# Design review: a minibinder against a putative lysophospholipase L2

The target is a putative lysophospholipase L2 from Herpetosiphon, possibly a single domain of it.

Target sequence: MSSVGCLILHGFTSCADSVNRVPSRLAPHHIPYRMPYLRGHGTLPEDLQGVTWHDWYADANAALRDLRREVDKVILIGLSMGGLVANHLAAAHRDDVIGVVSVAAAMRFHYKHADRARYVAPMLGMWGDENRDMGAGWYDKETGRQHGNYRRFPAPAFVSLWRYAKVVEQQLPRITAPILIIHSHQDRTIPTSAAEAIYRQVGSSDKQLLWFDKSGHEMLRDGESPAVLDAVEQFVLHHRAQYQSSTNKE

Starting binder sequence: MPLPIVVIFRNPDGTYEVLLYDPDTGMLVDYDDFDPDILDYFDPDKPAQTVVVDNTEYIFIRVDDDDDV

Predicted structure:
């Protein structure tokens, strides 16, 4: 009756391999999970044309509701864009969510011209290049050369992600579930101020900011991924046990 | 060979920001080598305009004074 599952959410332009090491940490504990592809991902970069953050939230929300048919409570685990979606779901579904793991969440961007790009991206039919220099920004160079992320993306989809970060920031005070925020000082995509903004603004009384120093943006599969995955696993097990303990006194 | 594209933003306070569209990355980047005589082509009454000068495409954008969230 006191069952807990995990909703696992990938990043922008990512495929399943960005987060697919998480289920192996859940399987020994028989924790059910969902790991959906969010709209426009897992296929071709062109499938992101016309996609907005509303589509990503809707797909994640549907996966949450599907998991809730099997479990009483959910712990959210999100990487990058998935961290934004996880934070948004945690704010919206406070009765269903008992924990949030926000990994390298895309609350801010090192790219300083994102605001200006919104004016010209449609005019120019702009496309961004995610992986211009293969392996750059990765500590695990082999994984950095072989990952399945899209190599390019429609710029309007990135603009939507950028706008979504602003929407989610407004929702942070509504998050009351325990939260684990994981970030690397070496992330070349998302600055440290992103993690600090989440920590400062969440309404959670149980909040932790955990720093790493030898990981790029893709922390769940980069050079420190065993330690990152240990932290995720420990958070999940702890908060599942806390929930089960609290319901045993009813 | 595609033309270089320079995007010039006129802010509500009358200042300008000048960026280069980098076709290799599909991103806007800082642009250091700007000829200010190009501003003579800018019509401040147009919200957007495009002109080609000396084999370079210039896009002029009048930035609206808006209150982003």
């Amino acid at each position: 009756m006191s069952s807990v599952g995990c909703l696992i959410l990938h990043g922008f332009t990512s495929c399943a391999d960005s987060v697919n090491r998480v289920p192996s940490r859940l399987a020994p504990h028989h924790i059910p999970y969902r790991m959906p592809y969010l709209r426009g991902h897992g296929t071709l970069p062109e499938d992101l044309q016309g996609v907005t953050w509303h589509d990503w939230y809707a797909d994640a929300n549907a996966a949450l509701r599907d998991l809730r048919r099997e479990v009483d409570k959910v712990i959210l685990i999100g990487l990058s864009m998935g961290g934004l979606v996880a934070n948004h779901l945690a704010a919206a579904h406070r009765d269903d969510v008992i924990g949030v793991v926000s990994v390298a969440a895309a609350m801010r961007f090192h790219y300083k011209h994102a605001d200006r790009a919104r004016y010209v991206a449609p005019m120019l039919g702009m496309w961004g290049d995610e992986n211009r220099d293969m392996g750059a920004g990765w500590y695990d160079k082999e994984t950095g050369r072989q990952h399945g992320n899209y190599r390019r993306f429609p710029a309007p989809a990135f603009v939507s992600l950028w706008r979504y970060a602003k929407v989610v920031e407004q929702q942070l005070p509504r998050i009351t579930a325990p939260i684990l925020i994981i970030h690397s000082h070496q992330d070349r995509t998302i600055p440290t101020s992103a993690a600090e903004a989440i920590y400062r603004q969440v309404g959670s009384s149980d909040k932790q900011l955990l720093w790493f120093d030898k990981s790029g943006h893709e922390m769940l599969r980069d050079g420190e991924s065993p330690a990152v995955l240990d932290a995720v696993e420990q958070f999940v097990l702890h908060h599942r046990a806390q929930y089960q303990s609290s319901t045993n006194k009813e | 060979m595609p033309l270089p594209i320079v995007v010039i933003f006129r802010n509500p306070d009358g200042t300008y920001e000048v960026l280069l569209y980098d076709p290799d990355t599909g991103m806007l980047v800082d642009y250091d080598d700007f000829d200010p005589d190009i501003l003579d082509y800018f019509d401040p009454d147009k919200p957007a305009q495009t002109v080609v000068v000396d084999n370079t495409e210039y896009i002029f954008i009048r930035v609206d004074d808006d209150d982003d969230v």

All structures and outcomes here are computed predictions, and none has been tested by experiment.

## The binder strands facing target Arg116 and Leu124

Trial 1 gives the starting binder tyrosine in place of Glu17 and aspartate in place of Leu28. Computed binding goes down sharply. In the parent, meaning the best design so far, Glu17 forms a salt bridge with target Arg116, while Leu28 lies against target Arg116 and Ala117 and makes a backbone hydrogen bond to target Tyr111. The variant cannot be placed reliably. Losing the charge pair and putting a carboxylate into a packing site are both plausible costs.

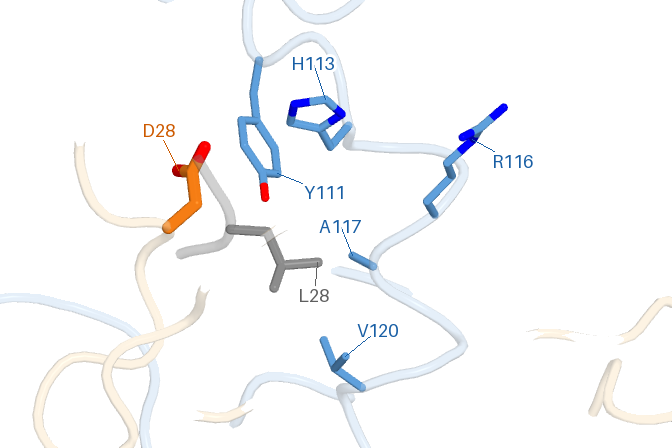
Aspartate in place of binder Leu28, with the old side chain gray, the new one orange, and target Tyr111, His113, Arg116, Ala117 and Val120 blue. In every panel, a dashed line is a polar contact in that particular model; only those that persist from model to model count as bonds in the text.

Trial 2, with alanine in place of binder Ile5 and glutamate in place of Ile59, is predicted to bind worse. The parent's Ile59 rests on target Leu124, which Ile5 only grazes. The variant's position is uncertain, but a charged glutamate would probably be a poor neighbour for that leucine.

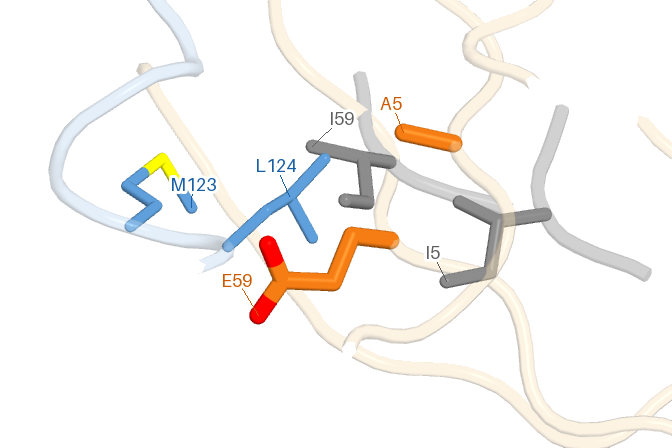
Glutamate in place of binder Ile59 and alanine in place of Ile5, overlaid on the parent's pose beside target Met123 and Leu124.

Trial 3 puts leucine in place of binder Asn11, phenylalanine in place of Leu19 and asparagine in place of Asp24. The combination is predicted to impair binding. In the parent, Asn11 hydrogen-bonds to target Arg116, Leu19 lies against target His113 and Arg116, and Asp24 pairs with target Arg132. No dependable arrangement emerges for the variant. A leucine side chain cannot keep Asn11's hydrogen bond, which may contribute.

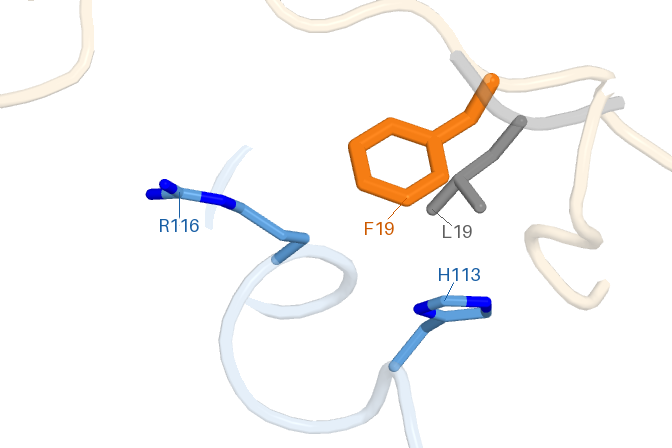
Phenylalanine in place of binder Leu19, with target His113 and Arg116.

## The binder turn beside the target loop after Leu124

Trial 4 brings glutamine in place of binder Tyr21 and asparagine in place of Asp24. Computed binding goes up sharply. Tyr21 lies against target Leu124 and Met126, whereas Gln21 hydrogen-bonds to the backbone of Leu124. Asn24 gives up the salt bridge to target Arg132 and only brushes target Gly128 and Asp129. Elsewhere, binder Val7, Leu28 and Ile61 gain contacts with target Val120, Leu124 and Met123, respectively. The pair may let the binder's sheet settle more closely on the target helix, although neither replacement can be credited alone. This variant becomes the parent.

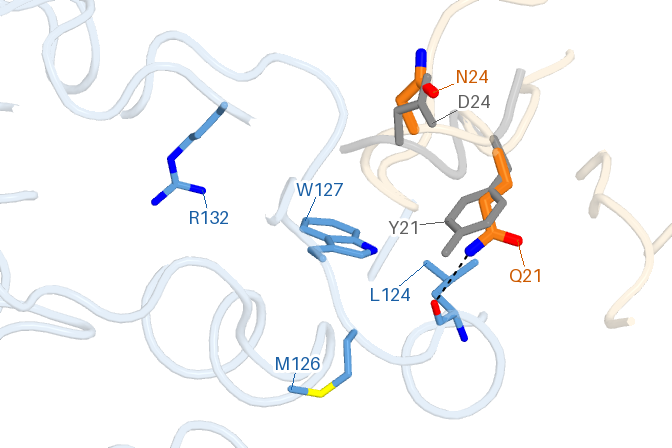
Glutamine in place of binder Tyr21 and asparagine in place of Asp24, with target Leu124, Met126, Trp127 and Arg132.

Trial 5 uses phenylalanine in place of both Leu19 and Thr25 of the binder, and is predicted to improve binding. Phe19 keeps leucine's partners, target His113 and Arg116, whose flat groups may suit an aromatic ring. Phe25 retains the parent's backbone hydrogen bond to target Gly128 and adds packing against target Gly128, Asp129, Glu130 and Asp133. Binder Ile61 also trades target Met123 for Tyr119, and binder Val69 reaches target Lys166. Both replacements carry forward.

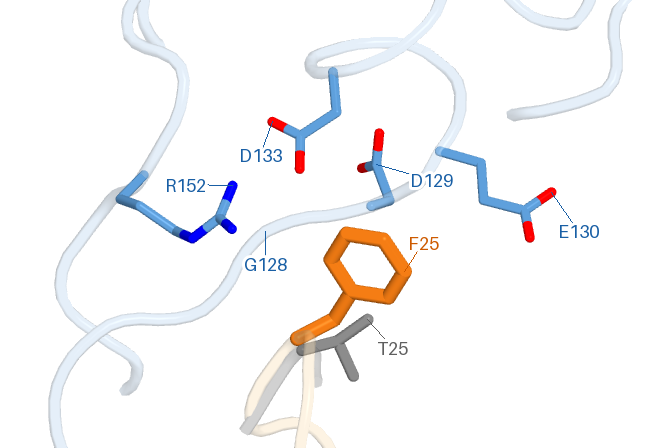
Phenylalanine in place of binder Thr25, with target Gly128, Asp129, Glu130, Asp133 and Arg152.

Trial 6 puts threonine in place of binder Phe25, lysine in place of Ala48 and leucine in place of Val51. Computed binding goes up. Thr25 loses the ring's packing but keeps the backbone bond to target Gly128. Lys48 makes a glancing contact with target Met123, where alanine has no lasting one, and position 51 has no steady partner before or after. These contacts do not explain the gain, though they suggest that the ring at 25 is dispensable. The new parent includes all three replacements.

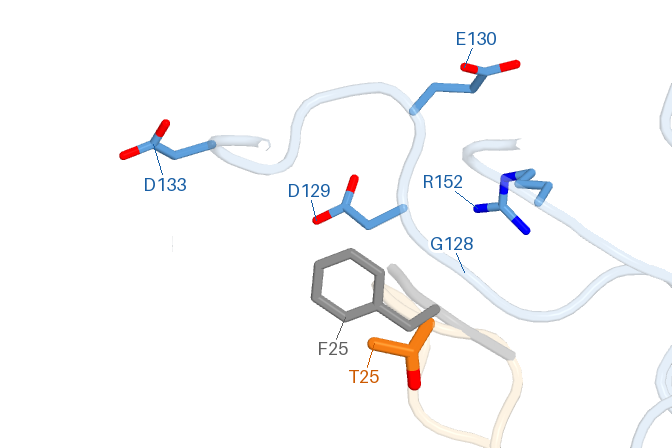
Threonine in place of binder Phe25, with target Gly128, Asp129, Glu130, Asp133 and Arg152.

## Around target Tyr111, His113 and Trp127

Trial 7, with threonine in place of binder Met27 and leucine in place of Phe34, is predicted to bind far worse. Thr27 touches target Tyr111 and Trp127 as methionine does, and neither residue at 34 has a lasting target contact, so the contacts leave the drop unexplained. Threonine may cover the two rings less fully, or Phe34 may support the binder's fold.

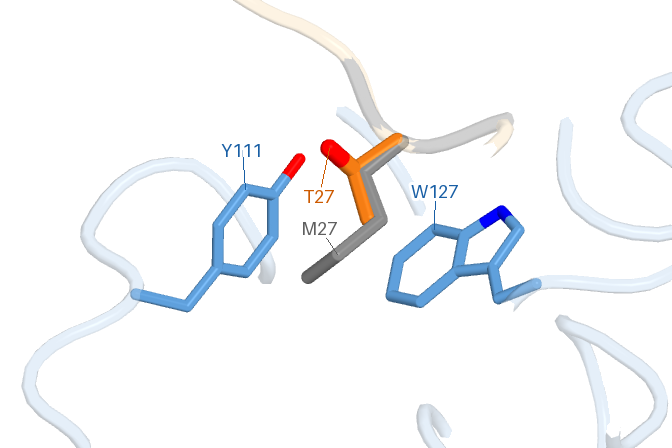
Threonine in place of binder Met27, with target Tyr111 and Trp127.

Trial 8 introduces tyrosine in place of binder Asn11 and tryptophan in place of Phe19. Computed binding falls steeply. Both parent residues meet target Arg116, Asn11 through a hydrogen bond and Phe19 through packing that extends to target His113. The variant has no reliable placement, perhaps because two larger side chains crowd the same arginine.

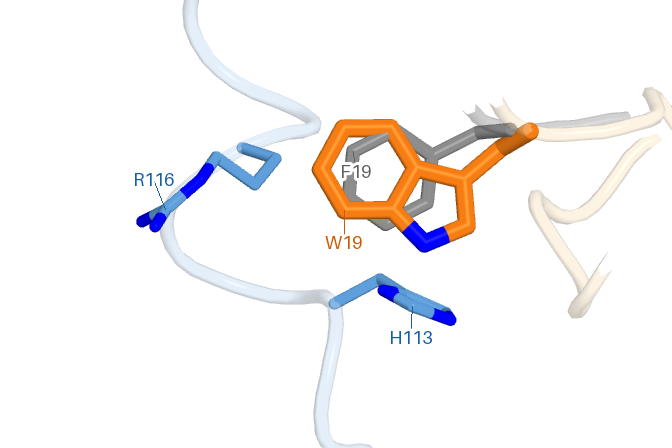
Tryptophan in place of binder Phe19, with target His113 and Arg116.

In trial 9, tyrosine in place of binder Gln21 and lysine in place of Met27 are predicted to impair binding severely. The new contacts cannot be read with confidence. Tyrosine probably forfeits glutamine's bond to the backbone of target Leu124, while lysine brings a charge to where methionine lies against target Tyr111 and Trp127.

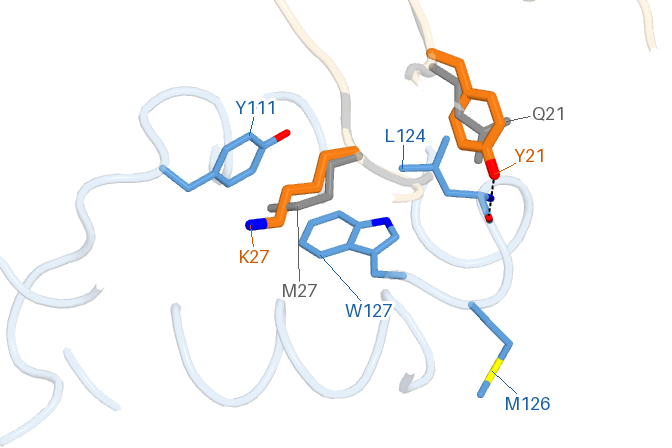
Lysine in place of binder Met27 and tyrosine in place of Gln21, with target Tyr111, Leu124, Met126 and Trp127.

## Along the target helix from Arg116 to Leu124

Trial 10 combines histidine in place of binder Asn24, asparagine in place of Asp30 and isoleucine in place of Val63. Computed binding goes down by a large margin. His24 loses the faint contact with target Gly128 and Asp129, Asn30 keeps the hydrogen bond to target His113, and Ile63 reaches target Val120 as well as Tyr119. Nearby, binder Lys48 and Ile61 take over target Met123 from binder Ile59, and Ile61 leaves target Tyr119. The rearranged packing may fit the helix less well.

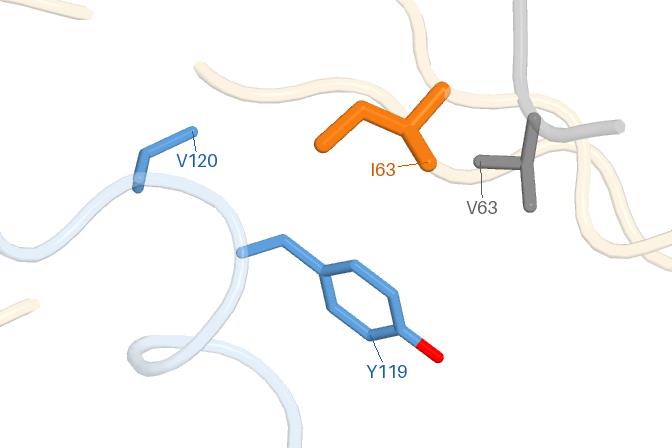
Isoleucine in place of binder Val63, with the parent overlaid on the new pose beside target Tyr119 and Val120.

Trial 11 has arginine in place of binder Gln21 and leucine in place of Ile61, and is predicted to bind worse. Arg21 preserves the bond to the backbone of target Leu124 and adds packing there, while binder Asp30 gains a salt bridge to target Lys112. Leu61, however, only skims target Tyr119 and Val120, where isoleucine sits firmly. That looser fit may outweigh the additions.

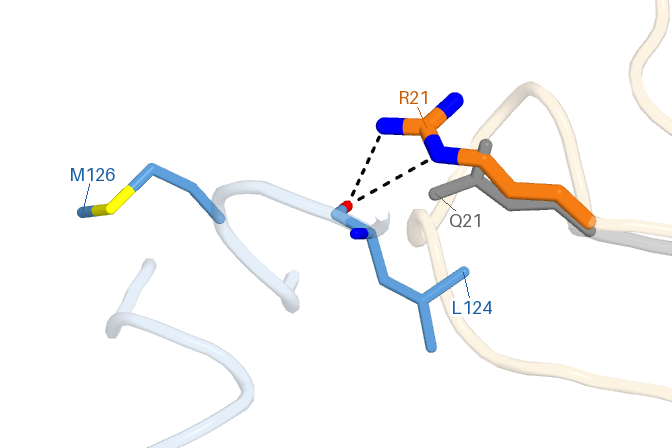
Arginine in place of binder Gln21, with target Leu124 and Met126.

Trial 12 pairs arginine in place of binder Gln21 with tyrosine in place of Asp30. Computed binding drops sharply. The parent's residues hydrogen-bond to the target's Leu124 backbone and His113, respectively, and the variant's position is unresolved. Since arginine can keep the first bond, as in trial 11, suspicion falls partly on the bulky tyrosine beside His113.

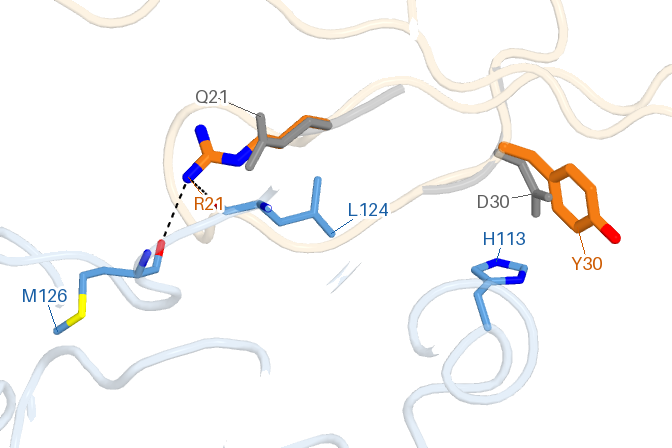
Arginine in place of binder Gln21 and tyrosine in place of Asp30, with target His113, Leu124 and Met126.

In trial 13, aspartate in place of binder Asn24 and isoleucine in place of Val63 are predicted to impair binding. Position 24 still brushes target Gly128 and Asp129, position 63 still meets target Tyr119, and binder Asp30 gains a salt bridge to target Lys112. As in trial 10, binder Ile59 loses target Met123 and binder Ile61 moves from target Tyr119 to Met123. The shared Ile63 may cause this shift, but both trials also alter position 24.

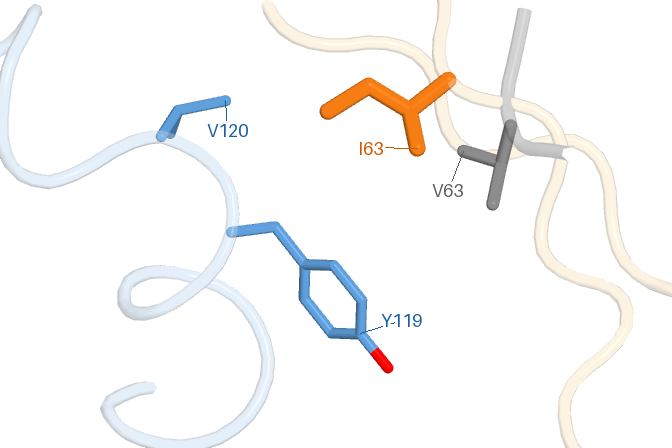
Isoleucine in place of binder Val63 near target Tyr119 and Val120, with the parent superimposed on the new pose.

Trial 14 puts methionine in place of binder Gln21 and tyrosine in place of Asp66. The variant is predicted to bind much worse. Met21 touches target Leu124 without the hydrogen bond. Unlike aspartate, Tyr66 lies against target Arg116 and Tyr119, and binder Asp67 gains backbone hydrogen bonds with target Arg118 and Tyr119. Meanwhile, binder Asn11 loses its bond to Arg116, binder Leu28 shifts from Leu124 to Arg116, and binder Ile59 leaves target Met123. The tail's new contacts seem not to repay these central losses.

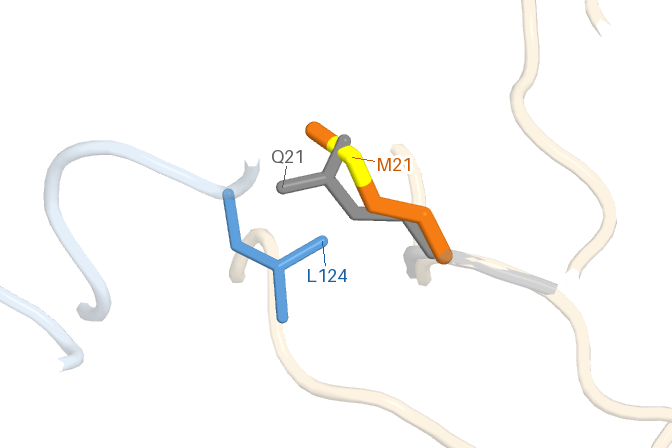
Methionine in place of binder Gln21, with target Leu124.

With methionine in place of binder Leu28 and phenylalanine in place of Ile61, trial 15 sends computed binding down. Met28 keeps the backbone bond to target Tyr111 and the contacts with target Ala117 and Leu124, and adds Arg116. Phe61 still meets target Tyr119 and Val120. No lost contact accounts for the result, though the new shapes may fit less comfortably.

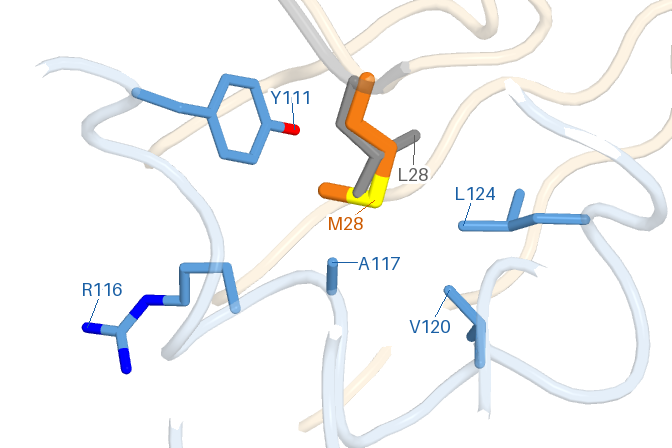
Methionine in place of binder Leu28, with target Tyr111, Arg116, Ala117, Val120 and Leu124.

Trial 16 carries tyrosine in place of binder Ile5, serine in place of Asn11 and histidine in place of Asp66. It is predicted to bind worse. Tyr5 makes fuller contact with target Met123, binder Ile59 gains target Val120, and position 66 remains without a steady partner. The shorter Ser11 loses the hydrogen bond to target Arg116, which is the most visible candidate for the decline.

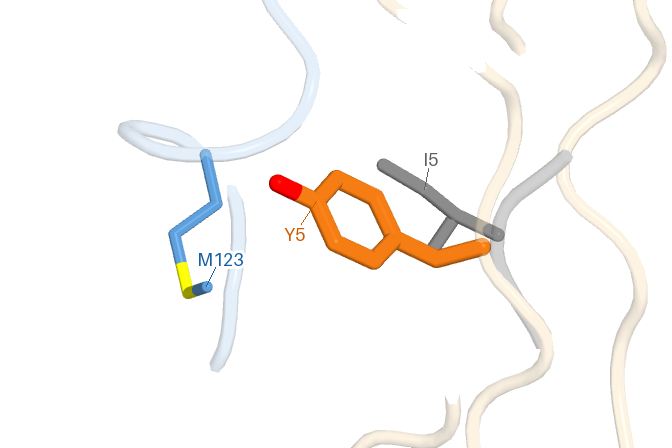
Tyrosine in place of binder Ile5, with target Met123.

Trial 17 sets glutamine in place of binder Val7 and glycine in place of Glu17. Computed binding goes down steeply. The parent's Val7 rests on target Val120 and its Glu17 pairs with target Arg116, while the variant cannot be positioned with confidence. Glutamine brings a polar group to a nonpolar contact, and glycine removes the salt bridge and may weaken the strand.

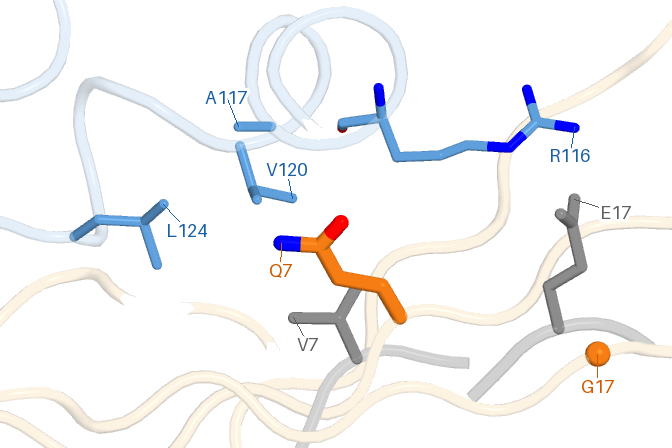
Glutamine in place of binder Val7 and glycine in place of Glu17, overlaid on the parent's pose with target Arg116, Ala117, Val120 and Leu124.

## The whole interface

The best design is the one from trial 6, which is predicted to bind far better than the start and has a confidently modelled interface. It differs from the start by Phe19, Gln21, Asn24, Lys48 and Leu51.

Final binder sequence: MPLPIVVIFRNPDGTYEVFLQDPNTGMLVDYDDFDPDILDYFDPDKPKQTLVVDNTEYIFIRVDDDDDV

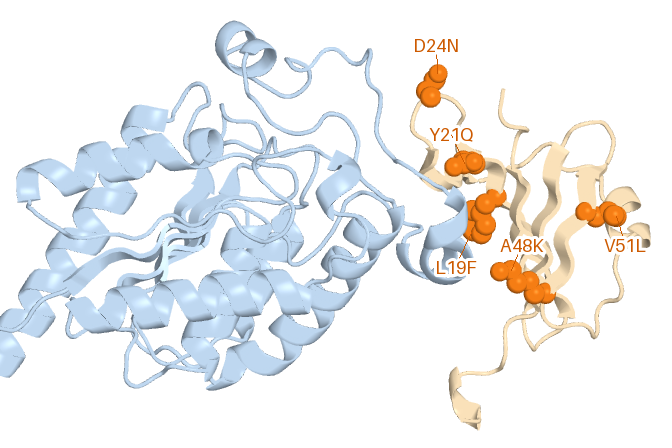
The final complex, with the target pale blue, the binder pale orange and the side chains that differ from the start as orange spheres.

Every trial changes several residues, so preferences at single positions are inferences. Around target Arg116, the predictions favor a binder with an acid at 17, a hydrogen-bonding amide at 11 and phenylalanines at 9 and 19. Along the helix from target Ala117 to Leu124, they favor the binder's branched nonpolar side chains Val7, Leu28, Ile59, Ile61 and Val63, together with Gln21 bonding to the Leu124 backbone.

At the flanking loops, the favored binder has Met27 against target Tyr111 and Trp127, Asp30 bonded to target His113, and a neutral Asn24. Binder Thr25, Gly26 and Leu28 add backbone hydrogen bonds with target Gly128, Trp127 and Tyr111, respectively.

The predictions disfavor polar or charged residues at binder positions 7, 27, 28 and 59, reshaped side chains at 61 and 63, and any loss or crowding of the partners of target Arg116. They favor keeping this central fit over adding contacts at its edges.